Designing an antibody Fv against a Treponema HPt domain protein

The target is an HPt domain-containing protein from an unclassified Treponema: MTVKEVYEQTNSDYEDAMERLGSEKLISKYLLKFMDLTDYSDMINSIQIKDWDGGFKASHNLKGIALNMSFTELARSGSELCDTMRHGAPKTDISELVSKVSSDYKTIMNILEKYKEEM

The starting Fv, numbered sequentially along each chain, is: VH: QVQLVQSGAEVKKPGSSVKVSCKASGGSFSDYAIGWVRQAPGQGLEWMGVILALYDYTDYPQRFQGRVTITADESTATAYMELRSLRSDDTAVYYCARGLNRGLVLGPYAYWGQGTLVTVSS VL: DIQMTQSPSSLSASVGDRVTITCRASDMDTLELNWYQHKPGEAPKLLIYSADTLQTGVPSRFSGSGSGTDFTLTINNLQPEDFATYYCQQITFRTLSFGGGTKVEIK

Predicted starting complex, target first:
């Protein structure tokens, strides 16, 4: 599996990633390090215990990482979820937003696991 | 051709705030990161935070969290850094810098402003 | 907490010398390692990015190397304009930090 195929299979913007990061070598390094990050699990755990400051911080980090990687869907869904916790407890039910972020993240992780195995 | 021009030197009292401006020209503004870096006398370079206006994204190191606010005005291609609750050890030259790569929040800084001396004294 | 250890903190050298500066990260999270030159009264200048890629307009006597936690800036055939302070910069997913600096002085 190529770097370009990772972006195609995650509905992400390969050309944007190339402009942003400059080479497939650097993108591949970032893809592998993304798999070691704990921001998603930290976000989920914080939300489960209603630690809204912790949830905001973790989702804000996840948004920034997704923007750096040009992970289009995760950047969008992460941004929406992050904003709901910016000032404490969300004003509305966030379960659908959490499910969307989770789906976007897990899609990326499944593809990255295949990418790493096929290296 | 990319240029960053900063506001002039400032003298401030402890406990006050300072807001430094950074006007970009000669290139795209909103899709490049603008970072802020300072250097106190006899000290090294210290990163203060970043904005990427296209995504409405800011981030700060823990030591500055709560004291620093970075903003951008896309219509004037100007970024701002506000540092609150000033102390004498905030005396430094403050730089803005633009990222090398389009859309990269954290990356190498290729273009730098001329620096703004902020002096905090009673 | 990521810390960059840059060494030496200062060195003295003559024109024509080969100078080596090192930068060490406290962990393996480094995604980018960049090098800057900084002279008094001037803004910092990007020399090298991605450990070994020379920025446009930087003389080829500058080179970078390293990976993981250990990185090196080398200046061959030191020139009068190279007497400055040099900083490494680490990038991770979450943070950007500078090394403590290395002042290169005329002997």
């Amino acid at each position: 599996m190529t770097v370009k195929e990772v972006y195609e299979q995650t509905n992400s913007d390969y050309e944007d990633a190339m402009e942003r990061l400059g080479s497939e070598k650097l993108i591949s390094k970032y893809l592998l390090k993304f798999m070691d990050l704990t921001d998603y699990s930290d976000m989920i755990n914080s939300i489960q215990i209603k630690d809204w400051d912790g949830g905001f911080k973790a989702s804000h980090n996840l948004k920034g990482i997704a923007l750096n990687m040009s992970f289009t869907e995760l950047a969008r869904s992460g941004s929406e979820l992050c904003d709901t916790m910016r000032h404490g407890a969300p004003k509305t039910d966030i379960s659908e937003l959490v499910s969307k972020v989770s789906s976007d993240y897990k899609t990326i992780m499944n593809i990255l696991e295949k990418y790493k195995e096929e290296m | 051709q990319v240029q960053l021009v900063q506001s002039g030197a400032e003298v401030k009292k402890p406990g006050s705030s300072v807001k430094v401006s950074c006007k970009a020209s000669g290139g795209s503004f909103s899709d490049y990161a603008i970072g802020w870096v300072r250097q106190a006398p006899g000290q090294g370079l210290e990163w203060m935070g970043v904005i990427l206006a296209l995504y409405d994204y800011t981030d700060y190191p823990q030591r500055f969290q709560g004291r620093v606010t970075i903003t951008a005005d896309e219509s004037t291609a100007t970024a701002y850094m506000e540092l609150r609750s000033l102390r004498s050890d905030d005396t430094a030259v403050y730089y803005c810098a633009r990222g090398l790569n389009r859309g990269l929040v954290l990356g190498p800084y290729a273009y730098w402003g001329q620096g703004t001396l902020v002096t905090v004294s009673s | 907490d990521i810390q960059m250890t840059q060494s030496p903190s200062s060195l003295s050298a003559s024109v024509g010398d080969r100078v080596t500066i090192t930068c060490r990260a406290s962990d393996m999270d480094t995604l980018e390692l960049n090098w800057y030159q900084h002279k008094p009264g001037e803004a910092p200048k990007l020399l090298i990015y991605s450990a070994d890629t020379l920025q446009t307009g930087v003389p080829s006597r500058f080179s970078g190397s390293g990976s993981g936690t250990d990185f090196t800036l080398t200046i061959n055939n030191l020139q009068p304009e190279d007497f400055a302070t040099y900083y490494c910069q680490q990038i991770t997913f979450r943070t950007l930090s500078f090394g403590g600096g290395t002042k290169v002085e005329i002997k």

Nothing here is measured; every structure and every effect on binding comes from a prediction model.

1. We begin with VH Thr58 to Pro, VH Asp59 to Ser, VL Thr30 to His and VL Phe93 to Gly. Both VH residues touch target His60, Thr30 hydrogen-bonds through backbone to target Lys29, and Phe93, in CDR-L3, fills a largely hydrophobic patch of target Tyr30, Lys33, Phe34, Leu37, Ile65 and Met69. The predicted effect is strongly negative, with no reliable bound structure. Emptying that patch is a plausible cause, though the substitutions cannot be separated.

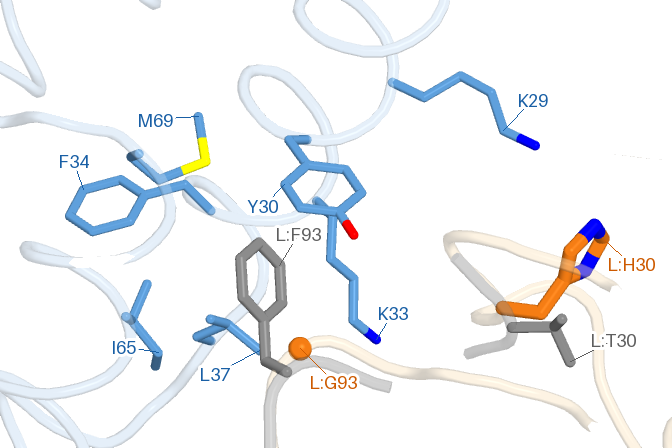
VL Phe93 to Gly and Thr30 to His near target Lys29, Tyr30 and Phe34, with old side chains gray, new ones orange and target residues blue. Each close-up shows one of several predicted models, with close polar atoms joined by dashes; some don't hold up in repeat predictions, and the text doesn't count them.

2. Next come VH Arg102 to Pro, VH Gly103 to Tyr, VL Glu32 to Gln and VL Phe93 to Met. In CDR-H3, Arg102 forms salt bridges with target Asp16 and Glu19, and Gly103 a backbone hydrogen bond with target Arg20. Glu32 grazes target Leu26 and Tyr30, while Phe93 fills its patch. Predicted affinity is higher, and all four carry forward. On the target, Pro102 rests on Glu19, Tyr103 adds packing against Arg20, Gln32 packs on Leu26 and hydrogen-bonds to Tyr30, and Met93 covers the same patch. Together, these contacts apparently outweigh the lost salt bridges.

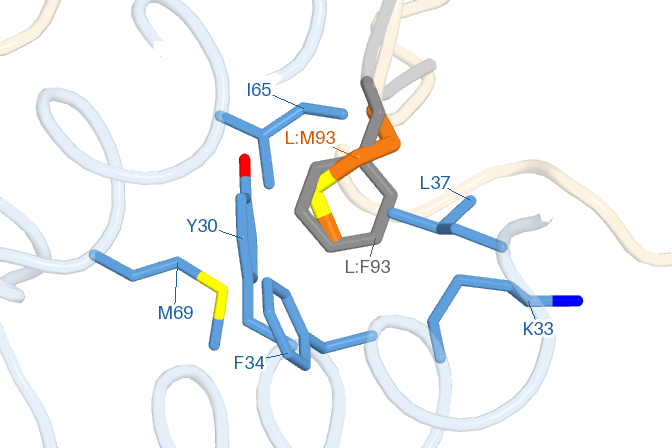
VL Phe93 to Met among target Tyr30, Lys33, Phe34, Leu37, Ile65 and Met69.

3. VL Asp29 to Glu lengthens a CDR-L1 residue that now forms a salt bridge with target Lys33. Predicted affinity is essentially unchanged, so Asp stays. Glu makes the same bridge, suggesting that the flexible lysine accommodates either length.

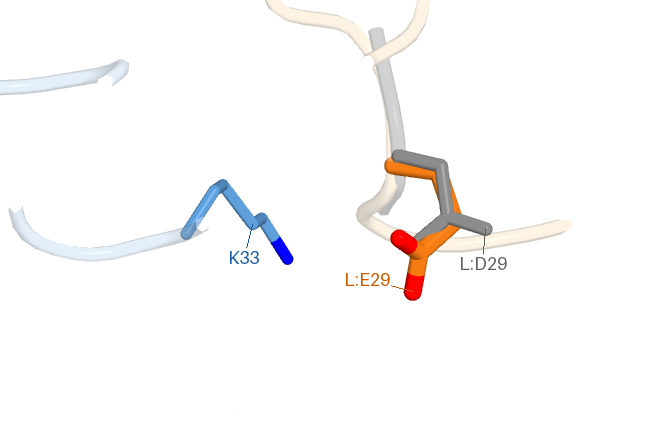
VL Asp29 to Glu beside target Lys33.

4. VL Arg94 to Asn replaces a residue that pairs with target Asp39 and lies against target Asn61. The predicted effect is neutral, and we keep Arg. Asn only brushes those two residues, so the salt bridge seems to contribute little.

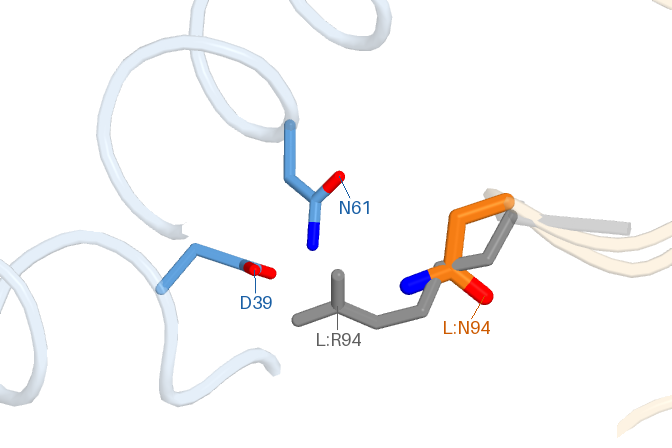
VL Arg94 to Asn near target Asp39 and Asn61.

5. This candidate combines VL Asp29 to Arg, Leu31 to Ile, Gln32 to Arg and Ile91 to Lys. On the target, Asp29 pairs with Lys33, Leu31 packs against Lys29, Tyr30 and Lys33, Gln32 contacts Leu26 and Tyr30, and Ile91 grazes Tyr30. The set is predicted to weaken binding sharply, and no dependable complex emerges. Adding positive charges opposite a lysine-rich helix probably causes repulsion.

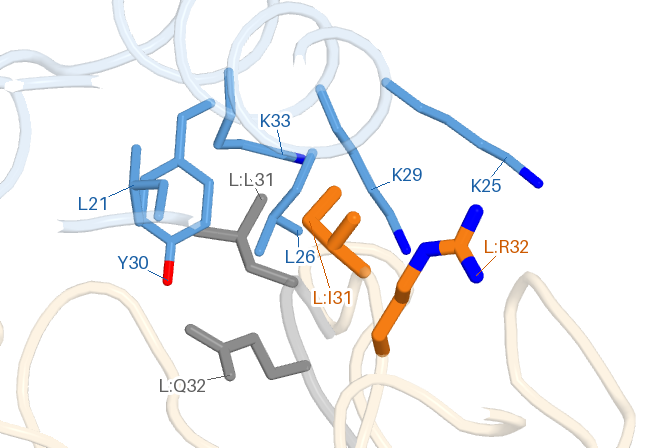
VL Leu31 to Ile and Gln32 to Arg, overlaid on the earlier design's pose, near target Leu26, Lys29, Tyr30 and Lys33.

6. Now we pair VH Tyr55 to Asn with VL Leu31 to Phe. Tyr55, in CDR-H2, hydrogen-bonds to target Arg20, makes a backbone hydrogen bond with target Lys63 and leans on target Leu67; Leu31 lies against target Lys29, Tyr30 and Lys33. Predicted affinity is far lower. The model cannot place the Fv with confidence, and either substitution could be responsible.

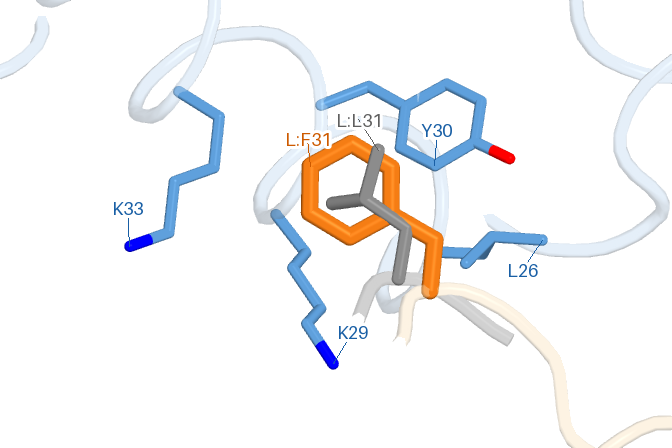
VL Leu31 to Phe beside target Leu26, Lys29, Tyr30 and Lys33.

7. VH Tyr55 to Glu changes that same neighbor of target Arg20, Lys63 and Leu67. The predicted effect is positive, making this the best design so far. Glu keeps the Lys63 and Leu67 contacts but loses the hydrogen bond to Arg20. An acid may suit these basic surroundings, although the contacts themselves do not explain the gain.

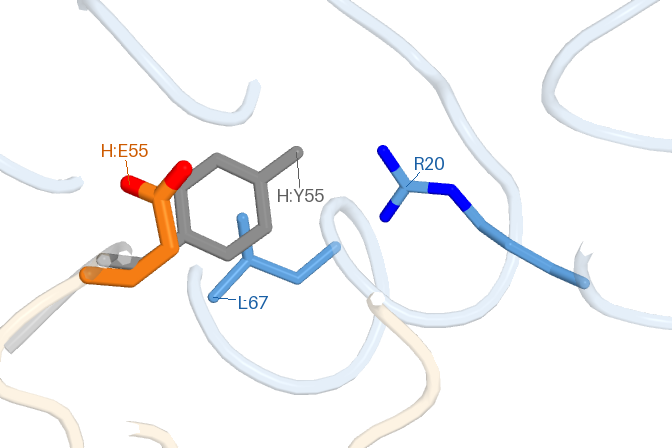
VH Tyr55 to Glu near target Arg20 and Leu67.

8. VH Val105 to Ile enlarges a CDR-H3 residue that packs against target Leu67 and makes a backbone hydrogen bond with target Asn68. This is predicted to strengthen binding, and we keep it. Ile preserves both contacts and also packs on target Gly64 and Asn68. The extra carbon probably fills space left open by the glycine.

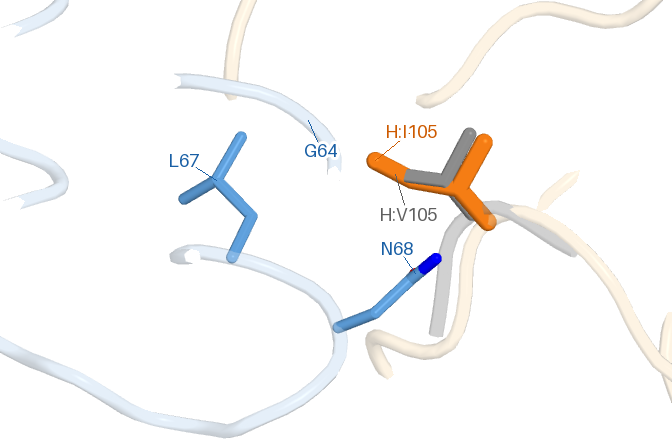
VH Val105 to Ile against target Gly64, Leu67 and Asn68.

9. Here we make VH Asp59 to Tyr, Pro102 to Lys, Tyr103 to Trp and Leu104 to His. On the target, Asp59 skims His60, Pro102 touches Glu19, Tyr103 holds Arg20, and Leu104 nestles among Arg20, Leu21 and Asn68. Predicted affinity is much lower than for the best design so far. New hydrogen bonds form to target Arg20, but position 102 leaves target Glu19 and VH Tyr57 leaves target Leu67. Losing proline's rigidity or enclosing a polar histidine may be costly.

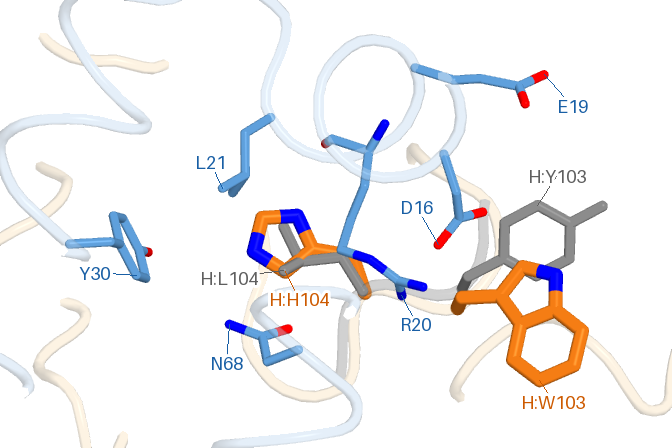
VH Leu104 to His and Tyr103 to Trp near target Glu19, Arg20, Leu21 and Asn68.

10. VH Leu104 to Tyr comes with VL Asp29 to Arg. Leu104 sits among target Arg20, Leu21 and Asn68, and Asp29 pairs with target Lys33. The predicted effect is severely negative, leaving no trustworthy binding mode. Tyr may be too bulky, Arg may repel the lysine, or both.

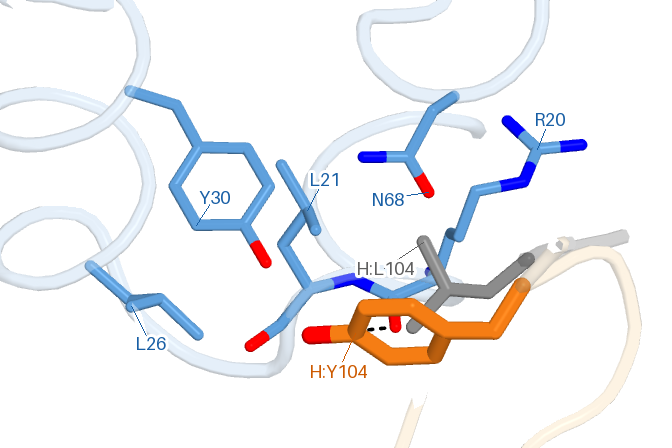
VH Leu104 to Tyr near target Arg20, Leu21, Tyr30 and Asn68.

11. We return to VL Leu31 to Phe, this time alone. Leu31 packs against target Lys29, Tyr30 and Lys33, with a backbone hydrogen bond to Lys29. The substitution is predicted to weaken binding greatly. Phe reaches target Leu26, but that hydrogen bond disappears, as do the bond from VL Gln32 to target Tyr30 and the contact of VL Met93 with target Met69. The ring seems to displace its neighbors, which could also account for candidate 6.

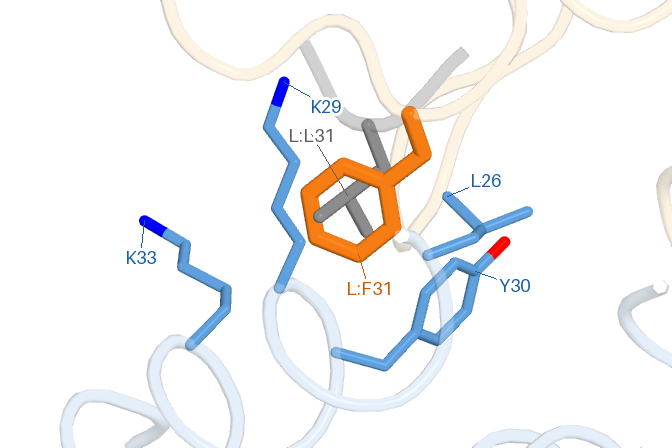
VL Leu31 to Phe among target Leu26, Lys29, Tyr30 and Lys33.

12. VH Tyr57 to Ser shrinks a residue that hydrogen-bonds to the backbone of target His60 and spreads across target His60, Lys63, Gly64 and Leu67. Predicted affinity falls steeply. Ser makes no lasting contact, and VH Thr58, Leu104 and Ile105 each lose an interaction. The ring probably anchors this part of the interface.

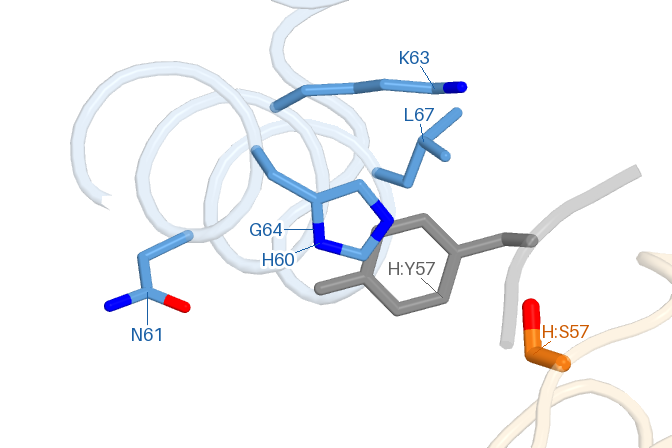
VH Tyr57 to Ser opposite target His60, Lys63, Gly64 and Leu67.

13. Next are VH Glu55 to Tyr, Asp59 to Pro, Asn101 to Arg and Leu104 to Ile. On the target, Glu55 touches Leu67, Asp59 skims His60, Asn101 lies against Arg20, and Leu104 contacts Arg20, Leu21 and Asn68. Together they have a strongly negative predicted effect. Tyr55 still touches Leu67, but Pro59 loses contact, Arg101 only grazes the target and Ile104 retains just Arg20. VH Tyr57 also loses packing, so both loops appear to loosen.

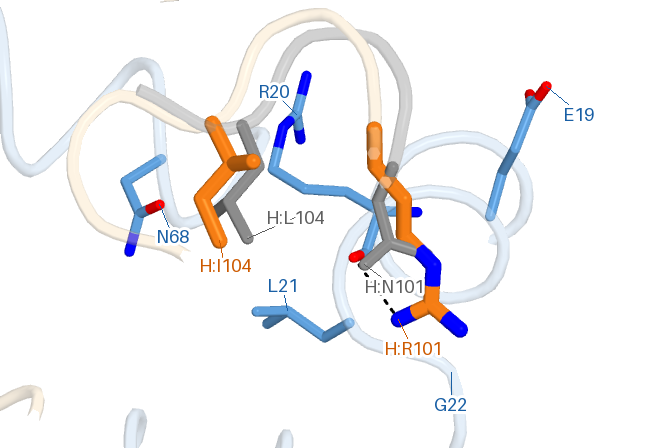
VH Leu104 to Ile and Asn101 to Arg near target Glu19, Arg20, Leu21 and Asn68.

14. This candidate has VH Leu54 to Ile and VL Arg94 to Lys. Leu54 has no persistent target contact, while Arg94 pairs with target Asp39. Predicted affinity is higher, and both are retained. Ile54 still makes no stable contact; Lys94 keeps the salt bridge and packs against target Asp39, Asn61 and Ile65. Since Asn was neutral here, added packing is a likelier explanation than charge, though Ile54 may help indirectly.

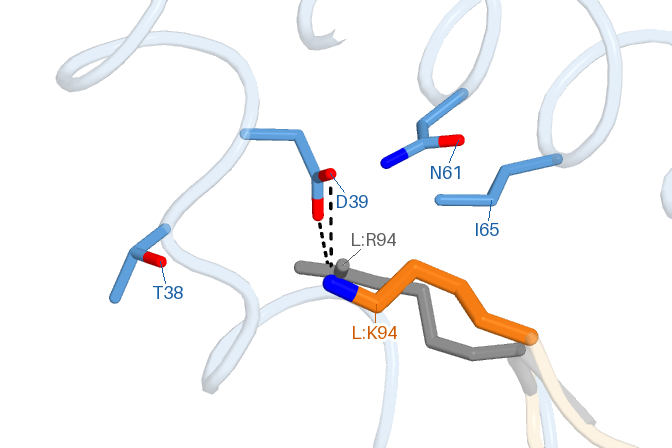
VL Arg94 to Lys among target Thr38, Asp39, Asn61 and Ile65.

15. VH Ile105 to His alters the residue seated on target Gly64, Leu67 and Asn68. The predicted effect is markedly negative. His keeps the backbone hydrogen bond to Asn68 but leaves Leu67, and VH Tyr57 loses its hydrogen bonds to target His60. A polar ring apparently fits poorly where Val and Ile sit comfortably.

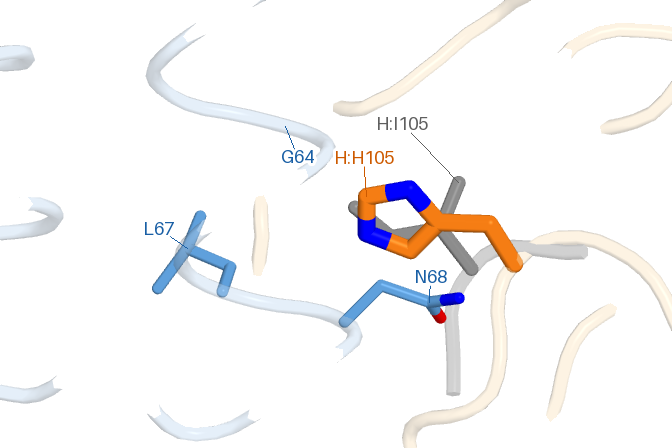
VH Ile105 to His beside target Gly64, Leu67 and Asn68.

16. VH Tyr57 to Trp enlarges the ring that covers target His60, Lys63, Gly64 and Leu67 and hydrogen-bonds to His60. It is predicted to weaken binding, so Tyr stays. Trp retains much of the packing but loses Leu67 and the hydrogen bonds. Alongside the Ser result, this suggests that both tyrosine's ring and its hydroxyl matter.

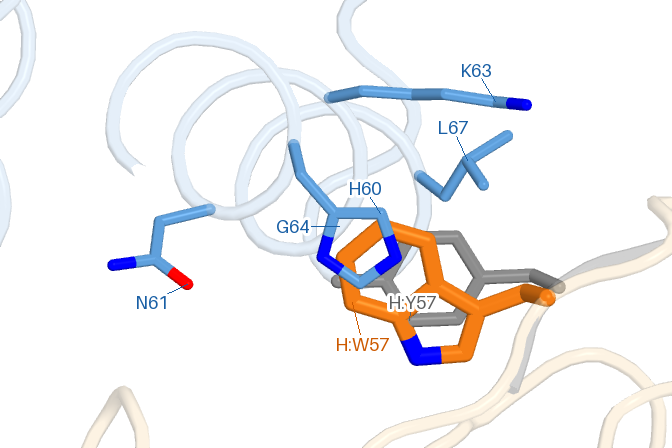
VH Tyr57 to Trp against target His60, Lys63, Gly64 and Leu67.

The best design overall is candidate 14, with a confidently modelled interface and far higher predicted affinity than the start: VH: QVQLVQSGAEVKKPGSSVKVSCKASGGSFSDYAIGWVRQAPGQGLEWMGVILAIEDYTDYPQRFQGRVTITADESTATAYMELRSLRSDDTAVYYCARGLNPYLILGPYAYWGQGTLVTVSS VL: DIQMTQSPSSLSASVGDRVTITCRASDMDTLQLNWYQHKPGEAPKLLIYSADTLQTGVPSRFSGSGSGTDFTLTINNLQPEDFATYYCQQITMKTLSFGGGTKVEIK

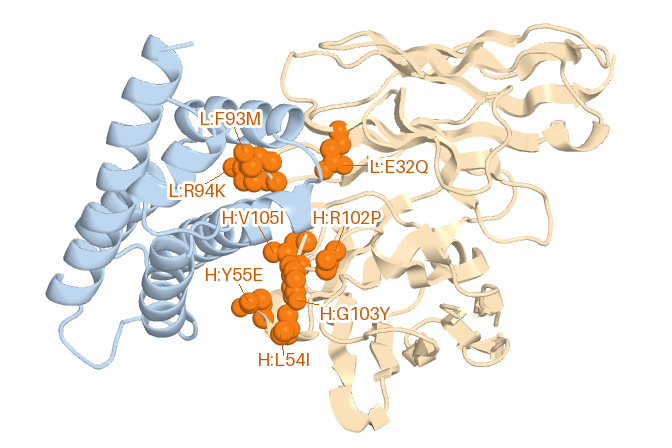
The final complex, with the target pale blue, the Fv pale orange and side chains that differ from the start as orange spheres.

For this target, the predictions favor close packing with a few well-placed polar groups. The helix from target His60 to Asn68 prefers Tyr at VH 57, Ile at VH 105 and Glu at VH 55. Target Glu19, Arg20 and Leu21 are served by VH Pro102, Tyr103 and Leu104, although these are never tested singly.

The hydrophobic patch around target Phe34 takes Met or Phe at VL 93, and target Tyr30 suits VL Leu31 and Gln32. Target Lys33 accepts either acid at VL 29, while Lys at VL 94 fits beside target Asp39.

The predictions argue against Phe at VL 31, His at VH 105, and Ser or Trp at VH 57. Less certainly, because the evidence comes from combined substitutions, they discourage replacing VH Leu104, stripping the side chain from VL 93, or placing positive charge opposite the target's lysines.